Interviewer: The target is the bacterial endoribonuclease YoeB: MKWKILIEDSAEKDLVRFRRRDRKLYTKCFDLIRDIAKDPRTGIGKPERLRYHAAESWSRRVSEEHRLIYWINSAEQTVIVTSCYSHYGEH

The starting minibinder is: MTEEERERLRRRMLEFLDELEREYPELRKHADKIRRLLDDDDFMRALYELVKGDEDFQHLMKNNGFIFFFYIMGTLGDDDDFEEFMRYRRR

Modelled complex:
Amino acid sequence: MKWKILIEDSAEKDLVRFRRRDRKLYTKCFDLIRDIAKDPRTGIGKPERLRYHAAESWSRRVSEEHRLIYWINSAEQTVIVTSCYSHYGEH
Amino acid sequence: MTEEERERLRRRMLEFLDELEREYPELRKHADKIRRLLDDDDFMRALYELVKGDEDFQHLMKNNGFIFFFYIMGTLGDDDDFEEFMRYRRR
């Protein structure tokens, strides 16, 4: 099954931040996105459904500190990536 | 990477860049730079390691071409090219 991936502006900014600071995390995020495009509910990064969200939201581990957050629009076979960088403690 | 794998990857990349440029004419400058790099052995070796396996490569290119190009520019492009690409992305 194939899925279309959309990256929201907030996640794009997170990816740019990883590219500037830590290319390994940048690459990891895209490894996760490649896997999500095959099956957004199973795969690498310990995919977990997030409770208490109106949309079908999931997370995968980028690192100990960072999670890739996305939600699934099954009707459109589309996944929307909303963030991948933890902003806690930063300015 | 065998010579056969290298030539197959080169052909697929040229096809991908042609399709990307049709959808995003503003990216012609960046696509042309990548076309020239397809003659560089070090670049092709790095690209091969990045895309590993035809299945993942085909799926991402076919359904998520802009995401794949973003990944290439961020992983294999220099800082100036990546920053210029990001400016066009945000037009």

Designer: Every structure and binding outcome here is a prediction from modeled complexes, not a measurement.

Interviewer: What happens with L50F and N64P?

Designer: Predicted affinity decreases, and no reliable pose emerges. The binder's Asn64, in a loop, hydrogen-bonds to the backbone of target Trp3 and Ile5, which proline cannot do. Phenylalanine also adds bulk where Leu50 grazes target Arg34, so either mutation could be responsible.

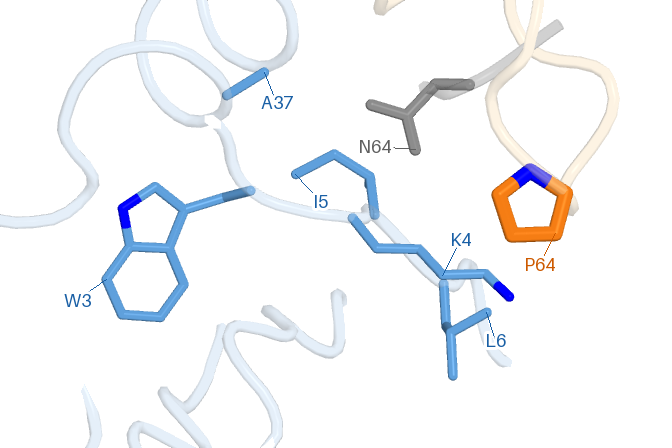
N64P, with the variant laid onto the earlier pose near target Trp3, Lys4 and Ile5, shows the old side chain in gray, the new in orange and target residues in blue. Dashes in these pictures mark polar contacts in a single prediction; only those that persist from model to model count as bonds in the text.

Interviewer: And L60I with Y71L?

Designer: This ranks higher and becomes the parent. In helix 4, position 60 shifts from target Arg34 to Lys38. In helix 5, Leu71 keeps tyrosine's contact with target Phe30 and adds Ile33. Leucine may suit that nonpolar patch better, though the mutations share the credit.

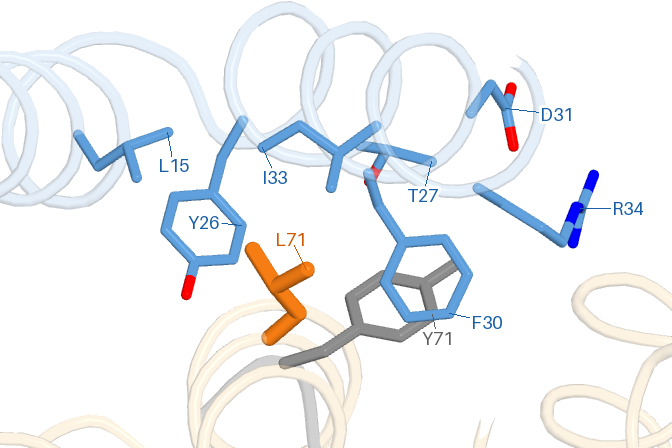
Y71L is shown near target Tyr26, Phe30 and Ile33.

Interviewer: How about F57V and F68H?

Designer: Predicted affinity decreases sharply, leaving the pose uncertain. Both of the parent's phenylalanines lie against target Phe30 and Arg34, and Phe68 also reaches Ile33. A smaller valine and a more polar histidine probably cover that surface poorly.

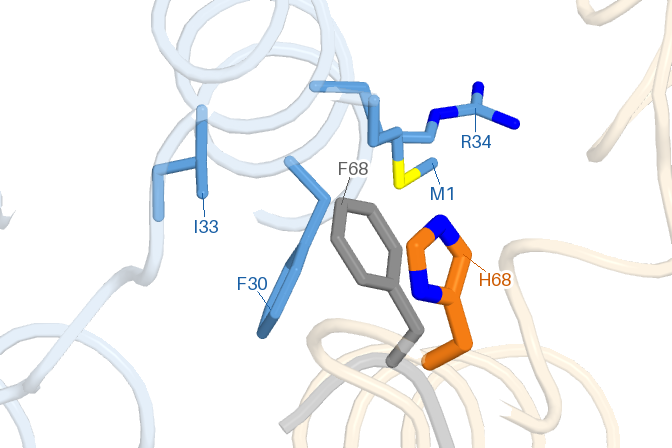
F68H appears beside target Phe30, Ile33 and Arg34.

Interviewer: What about N63Y, F68Y and D79Y?

Designer: They rank far lower, with no dependable pose. Tyr68 brings a hydroxyl to a largely nonpolar contact, and Tyr79 forfeits a salt bridge to target Arg19. Tyr63 adds bulk where the binder's backbone bonds to target Lys4. Any of these might hurt.

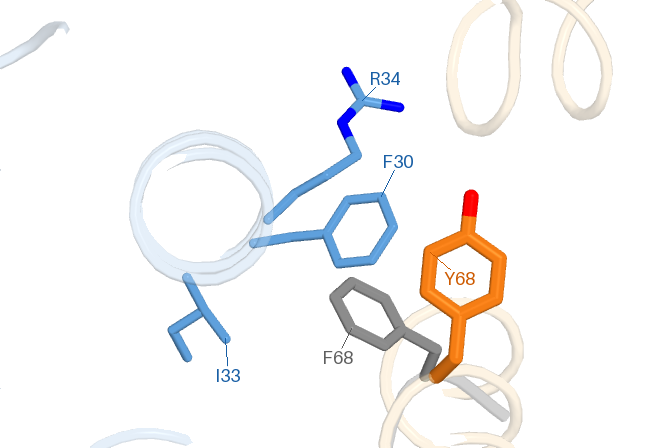
F68Y is drawn with target Phe30, Ile33 and Arg34.

Interviewer: Next, N64V and R89M?

Designer: Predicted affinity decreases greatly, and the binder finds no convincing position. Valine lacks Asn64's hydrogen-bonding amide, while methionine cannot reproduce the salt bridge from Arg89, in helix 6, to target Glu12.

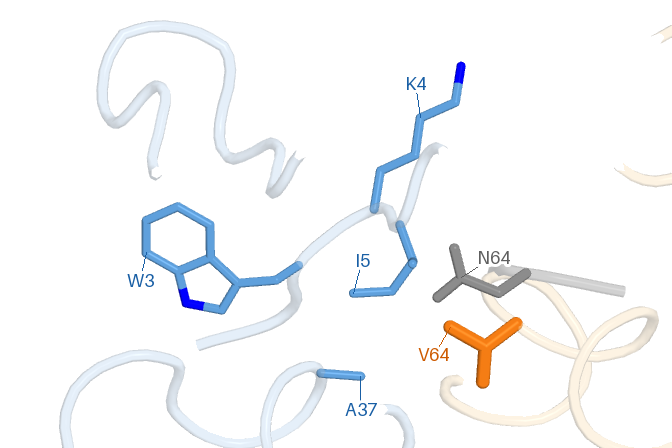
N64V is shown by target Trp3, Lys4 and Ile5.

Interviewer: Suppose the step is F82L with R89L?

Designer: That ranks lower. In helix 6, Phe82 spans target Val16 and Arg19, but leucine retains only Arg19. Leu89 merely brushes target Glu12, without the salt bridge. Both reach and charge seem useful here.

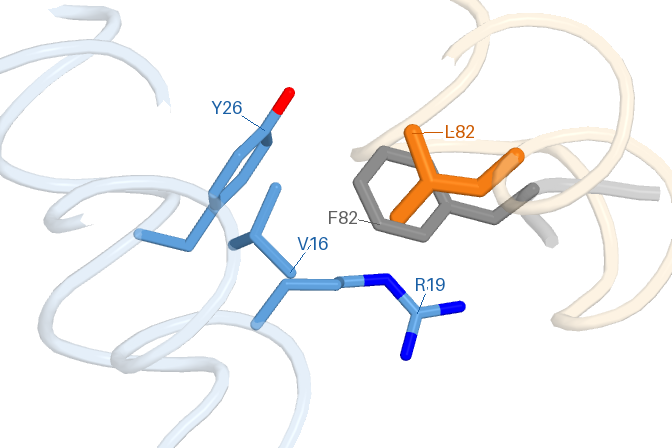
F82L appears near target Val16 and Arg19.

Interviewer: And D79Y, F82A and R89A?

Designer: Predicted affinity decreases steeply. Neither alanine keeps a steady contact, and Tyr79 trades the salt bridge with target Arg19 for packing against Val16. The binder's Arg90 picks up target Asp9 and Glu12, apparently without compensating.

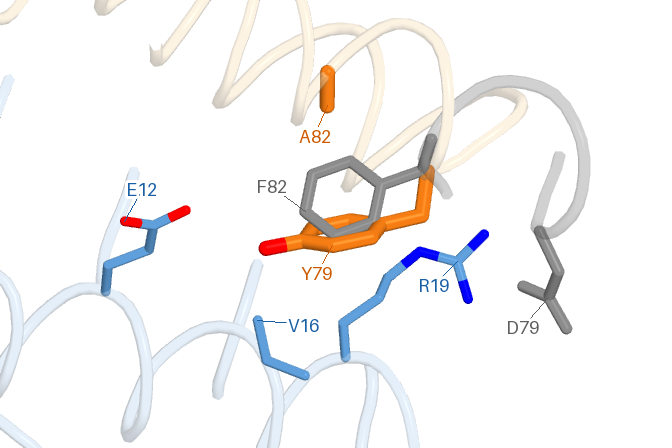
D79Y and F82A are shown near target Glu12, Val16 and Arg19, with the old binder laid onto the new pose.

Interviewer: What do N64F and F70M do?

Designer: The design ranks lower. Met70 keeps Phe70's contact with target Leu15 and adds Glu12 and Phe30. Phe64 still touches target Ile5 but loses the hydrogen bonds, which may outweigh the extra packing.

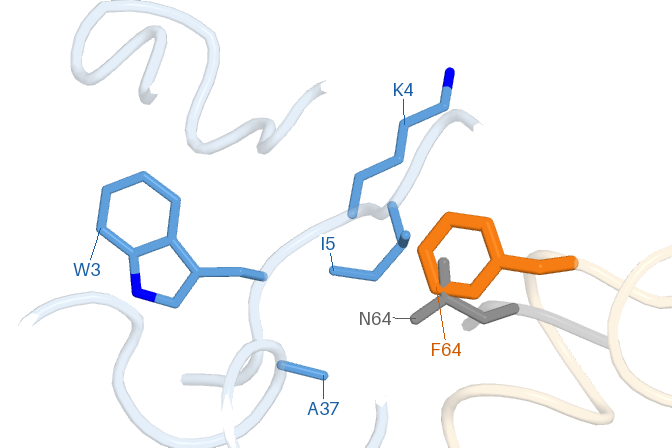
N64F is drawn beside target Trp3, Lys4 and Ile5.

Interviewer: How do N63E and F82D fare?

Designer: Predicted affinity decreases. Asp82 forms a salt bridge with target Arg19 but gives up Val16, suggesting that charge is no substitute for the ring's coverage. Glu63 rests against target Lys2, and its backbone bond to Lys4 disappears.

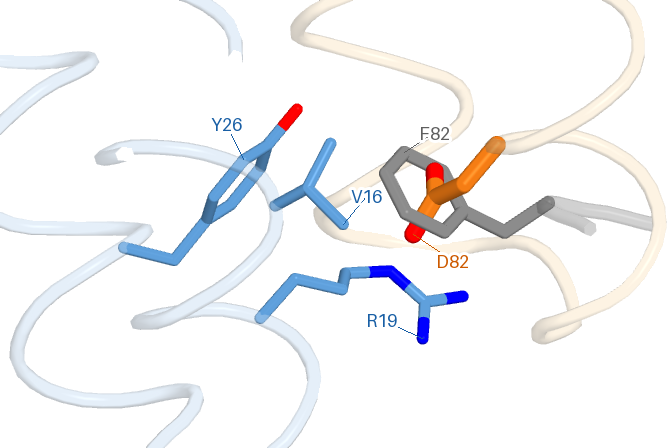
F82D is shown with target Val16 and Arg19.

Interviewer: What about I60L and I67M?

Designer: The pair ranks lower. Met67, in helix 5, extends from target Ile7 to Ile5 and Ile33, while Leu60 returns to Arg34. However, the binder's Asp54 loses target Lys38 and its Phe68 loses Ile33, so the longer side chain may be displacing neighbors.

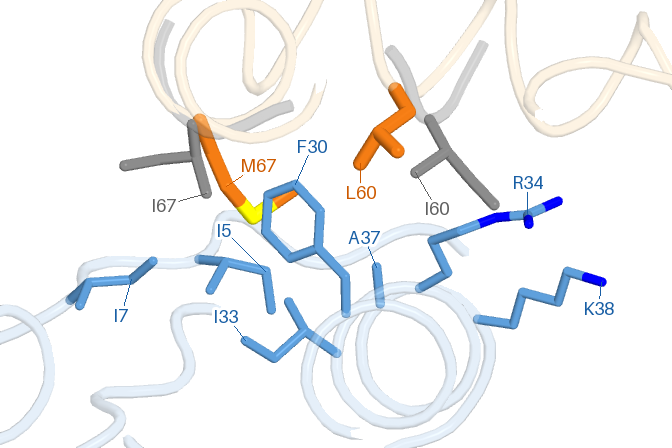
I60L and I67M appear among target Ile5, Ile7, Ile33, Arg34 and Lys38.

Interviewer: And L71H, I72F and G77L?

Designer: Predicted affinity decreases substantially, with no trustworthy pose. Leu71 and Ile72 both meet target Phe30, where added polarity or bulk may fit badly. Gly77 bonds through its backbone to target Arg19 and Arg23, and leucine could distort that loop.

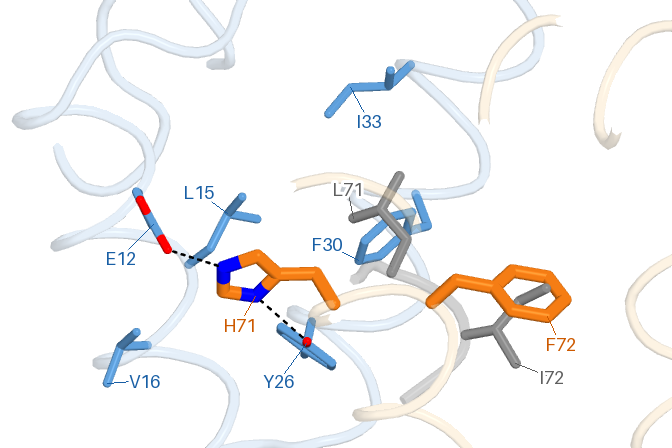
L71H and I72F are drawn near target Tyr26, Phe30 and Ile33.

Interviewer: What follows from D54N and D78M?

Designer: A much lower rank and an unresolved pose. Both remove negative charge from binder loops. Asp54 forms salt bridges with target Arg34 and Lys38, whereas Asp78 only skims Arg19 and Arg23. That makes D54N the likelier cause, though it isn't isolated.

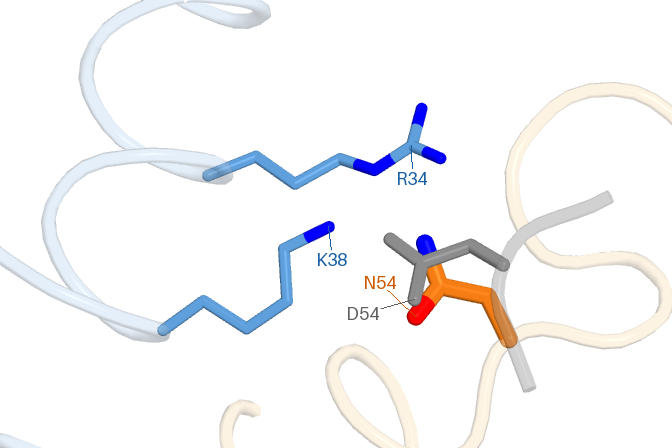
D54N is shown facing target Arg34 and Lys38.

Interviewer: How about L50F with D78P?

Designer: This also ranks far lower, without a credible pose. Leu50, in helix 3, lies against target Phe30 and bonds to Arg34 through its backbone. A ring might crowd that spot, and proline might strain the loop at 78.

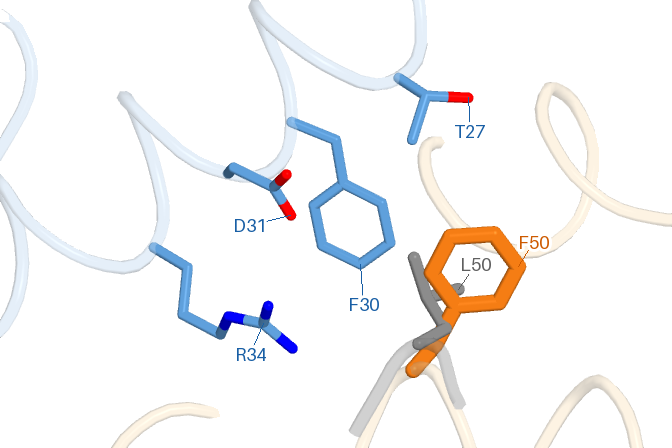
L50F appears near target Phe30 and Arg34.

Interviewer: Next, H30F and I67T?

Designer: Predicted affinity increases, giving a new parent. Thr67 keeps isoleucine's contact with target Ile7, and adds packing against Ile5 and a hydrogen bond to its backbone. A small, branched side chain with a hydroxyl plausibly suits this strand's edge. Binder position 30, in helix 2, has no steady target contact either way, so contacts cannot explain any contribution from it.

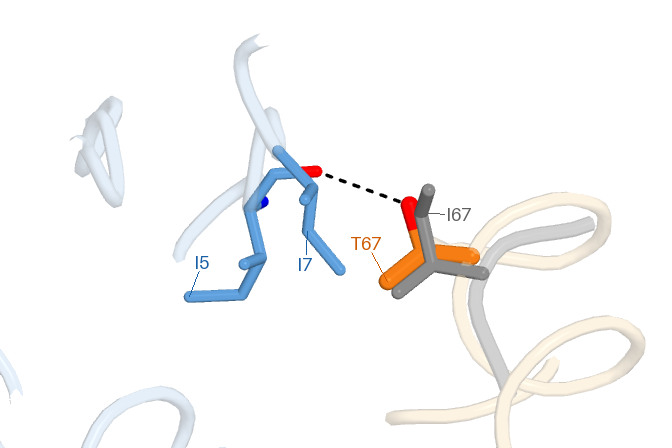
I67T is shown beside target Ile5 and Ile7.

Interviewer: What of L50F, I60L and N64S?

Designer: They rank much lower. Ser64 bonds to target Ile5 but no longer Trp3, and loses asparagine's packing. Phe50 loses target Phe30, and Leu60 makes only glancing contacts where isoleucine sits against Ala37 and Lys38. The cost may be shared.

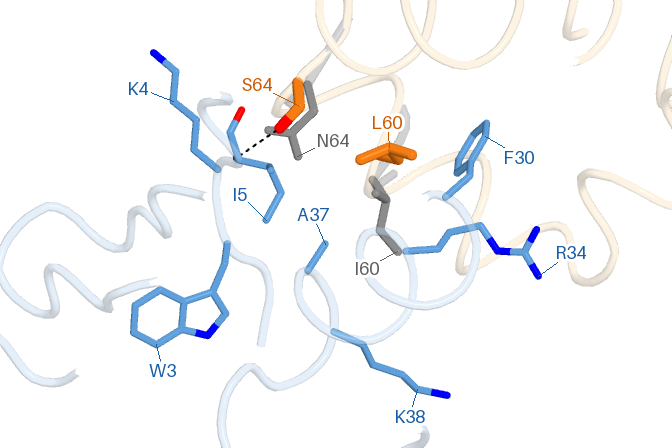
N64S and I60L are drawn with target Trp3, Ile5, Ala37 and Lys38.

Interviewer: And I60L, F70K and L71R?

Designer: Predicted affinity decreases sharply, and the pose becomes unreliable. Besides changing Ile60, this puts positive charges where Phe70 and Leu71 cover target Ile7, Leu15, Phe30 and Ile33. Burying charge there is probably costly.

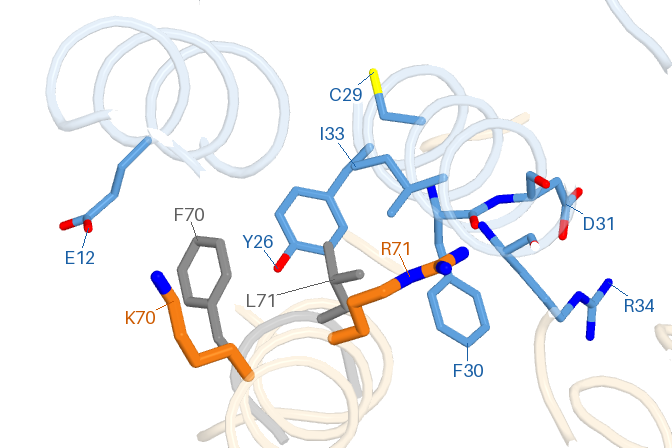
L71R and F70K are shown near target Tyr26, Phe30 and Ile33, with the variant laid onto the earlier pose.

Interviewer: What happens with F57K and F70W?

Designer: The variant ranks far lower and has no clear pose. Lys57 replaces a ring lying against target Phe30 and Arg34 with a charge that could repel the arginine. Tryptophan may also be too large for Phe70's place by target Ile7 and Leu15.

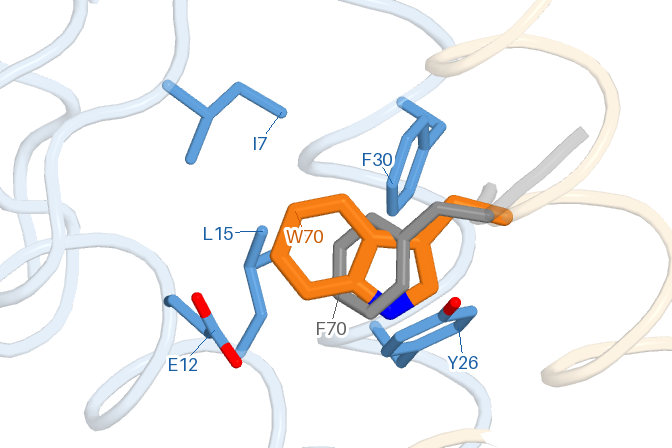
F70W appears among target Ile7, Leu15 and Phe30.

Interviewer: How about R12I, D56E and H59E?

Designer: Predicted affinity increases greatly, and all three are kept. In helix 4, Asp56 only grazes target Lys38, but the longer Glu56 lies against it and forms a salt bridge with Lys2. Glu59 keeps histidine's contact with that same Lys2 and adds its own salt bridge. Charge pairing probably helps, although an indirect effect of R12I, in helix 1 with no steady target contact, remains possible.

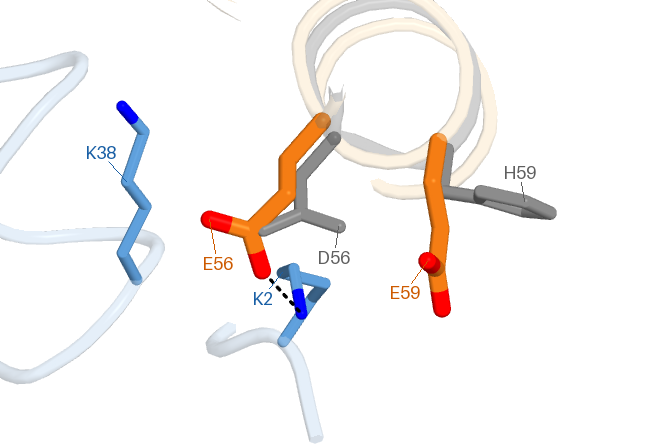
D56E and H59E are shown with target Lys2 and Lys38.

Interviewer: Which design is best overall?

Designer: That one, carrying R12I, H30F, D56E, H59E, L60I, I67T and Y71L. It ranks far higher than the start, with a confidently predicted interface.

Its sequence is: MTEEERERLRRIMLEFLDELEREYPELRKFADKIRRLLDDDDFMRALYELVKGDEEFQEIMKNNGFTFFFLIMGTLGDDDDFEEFMRYRRR

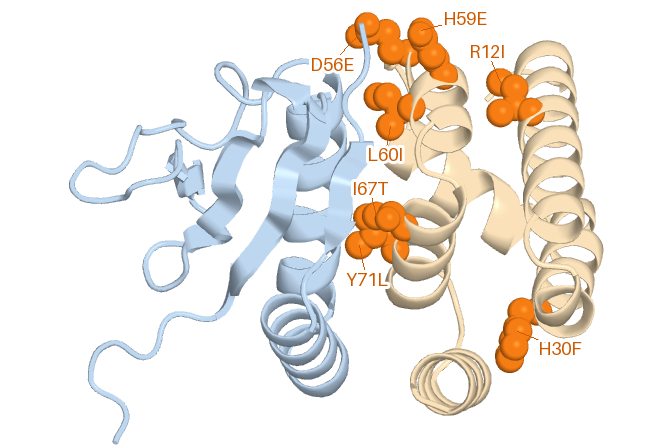
The final complex shows the target in pale blue, the binder in pale orange and side chains that differ from the start as orange spheres.

Interviewer: So what does YoeB want from a binder?

Designer: The predictions favor a nonpolar center, with Leu50, Phe68 and Leu71 around target Phe30, Phe57 against Arg34, Ile60 by Ala37 and Lys38, Phe70 by Ile7 and Leu15, and Phe82 across Val16 and Arg19. Along the target's first strand, they favor backbone hydrogen bonds from Asn64 and Thr67.

Around that center, they favor complementary charges: Asp54 for target Arg34 and Lys38, Glu56 and Glu59 for Lys2, Asp79 for Arg19, and Arg89 for Glu12.

They disfavor replacing Asn64, shrinking Phe82, removing those salt bridges, or putting charge or extra bulk into the center. Since every step combines mutations, these preferences for individual positions remain inferences.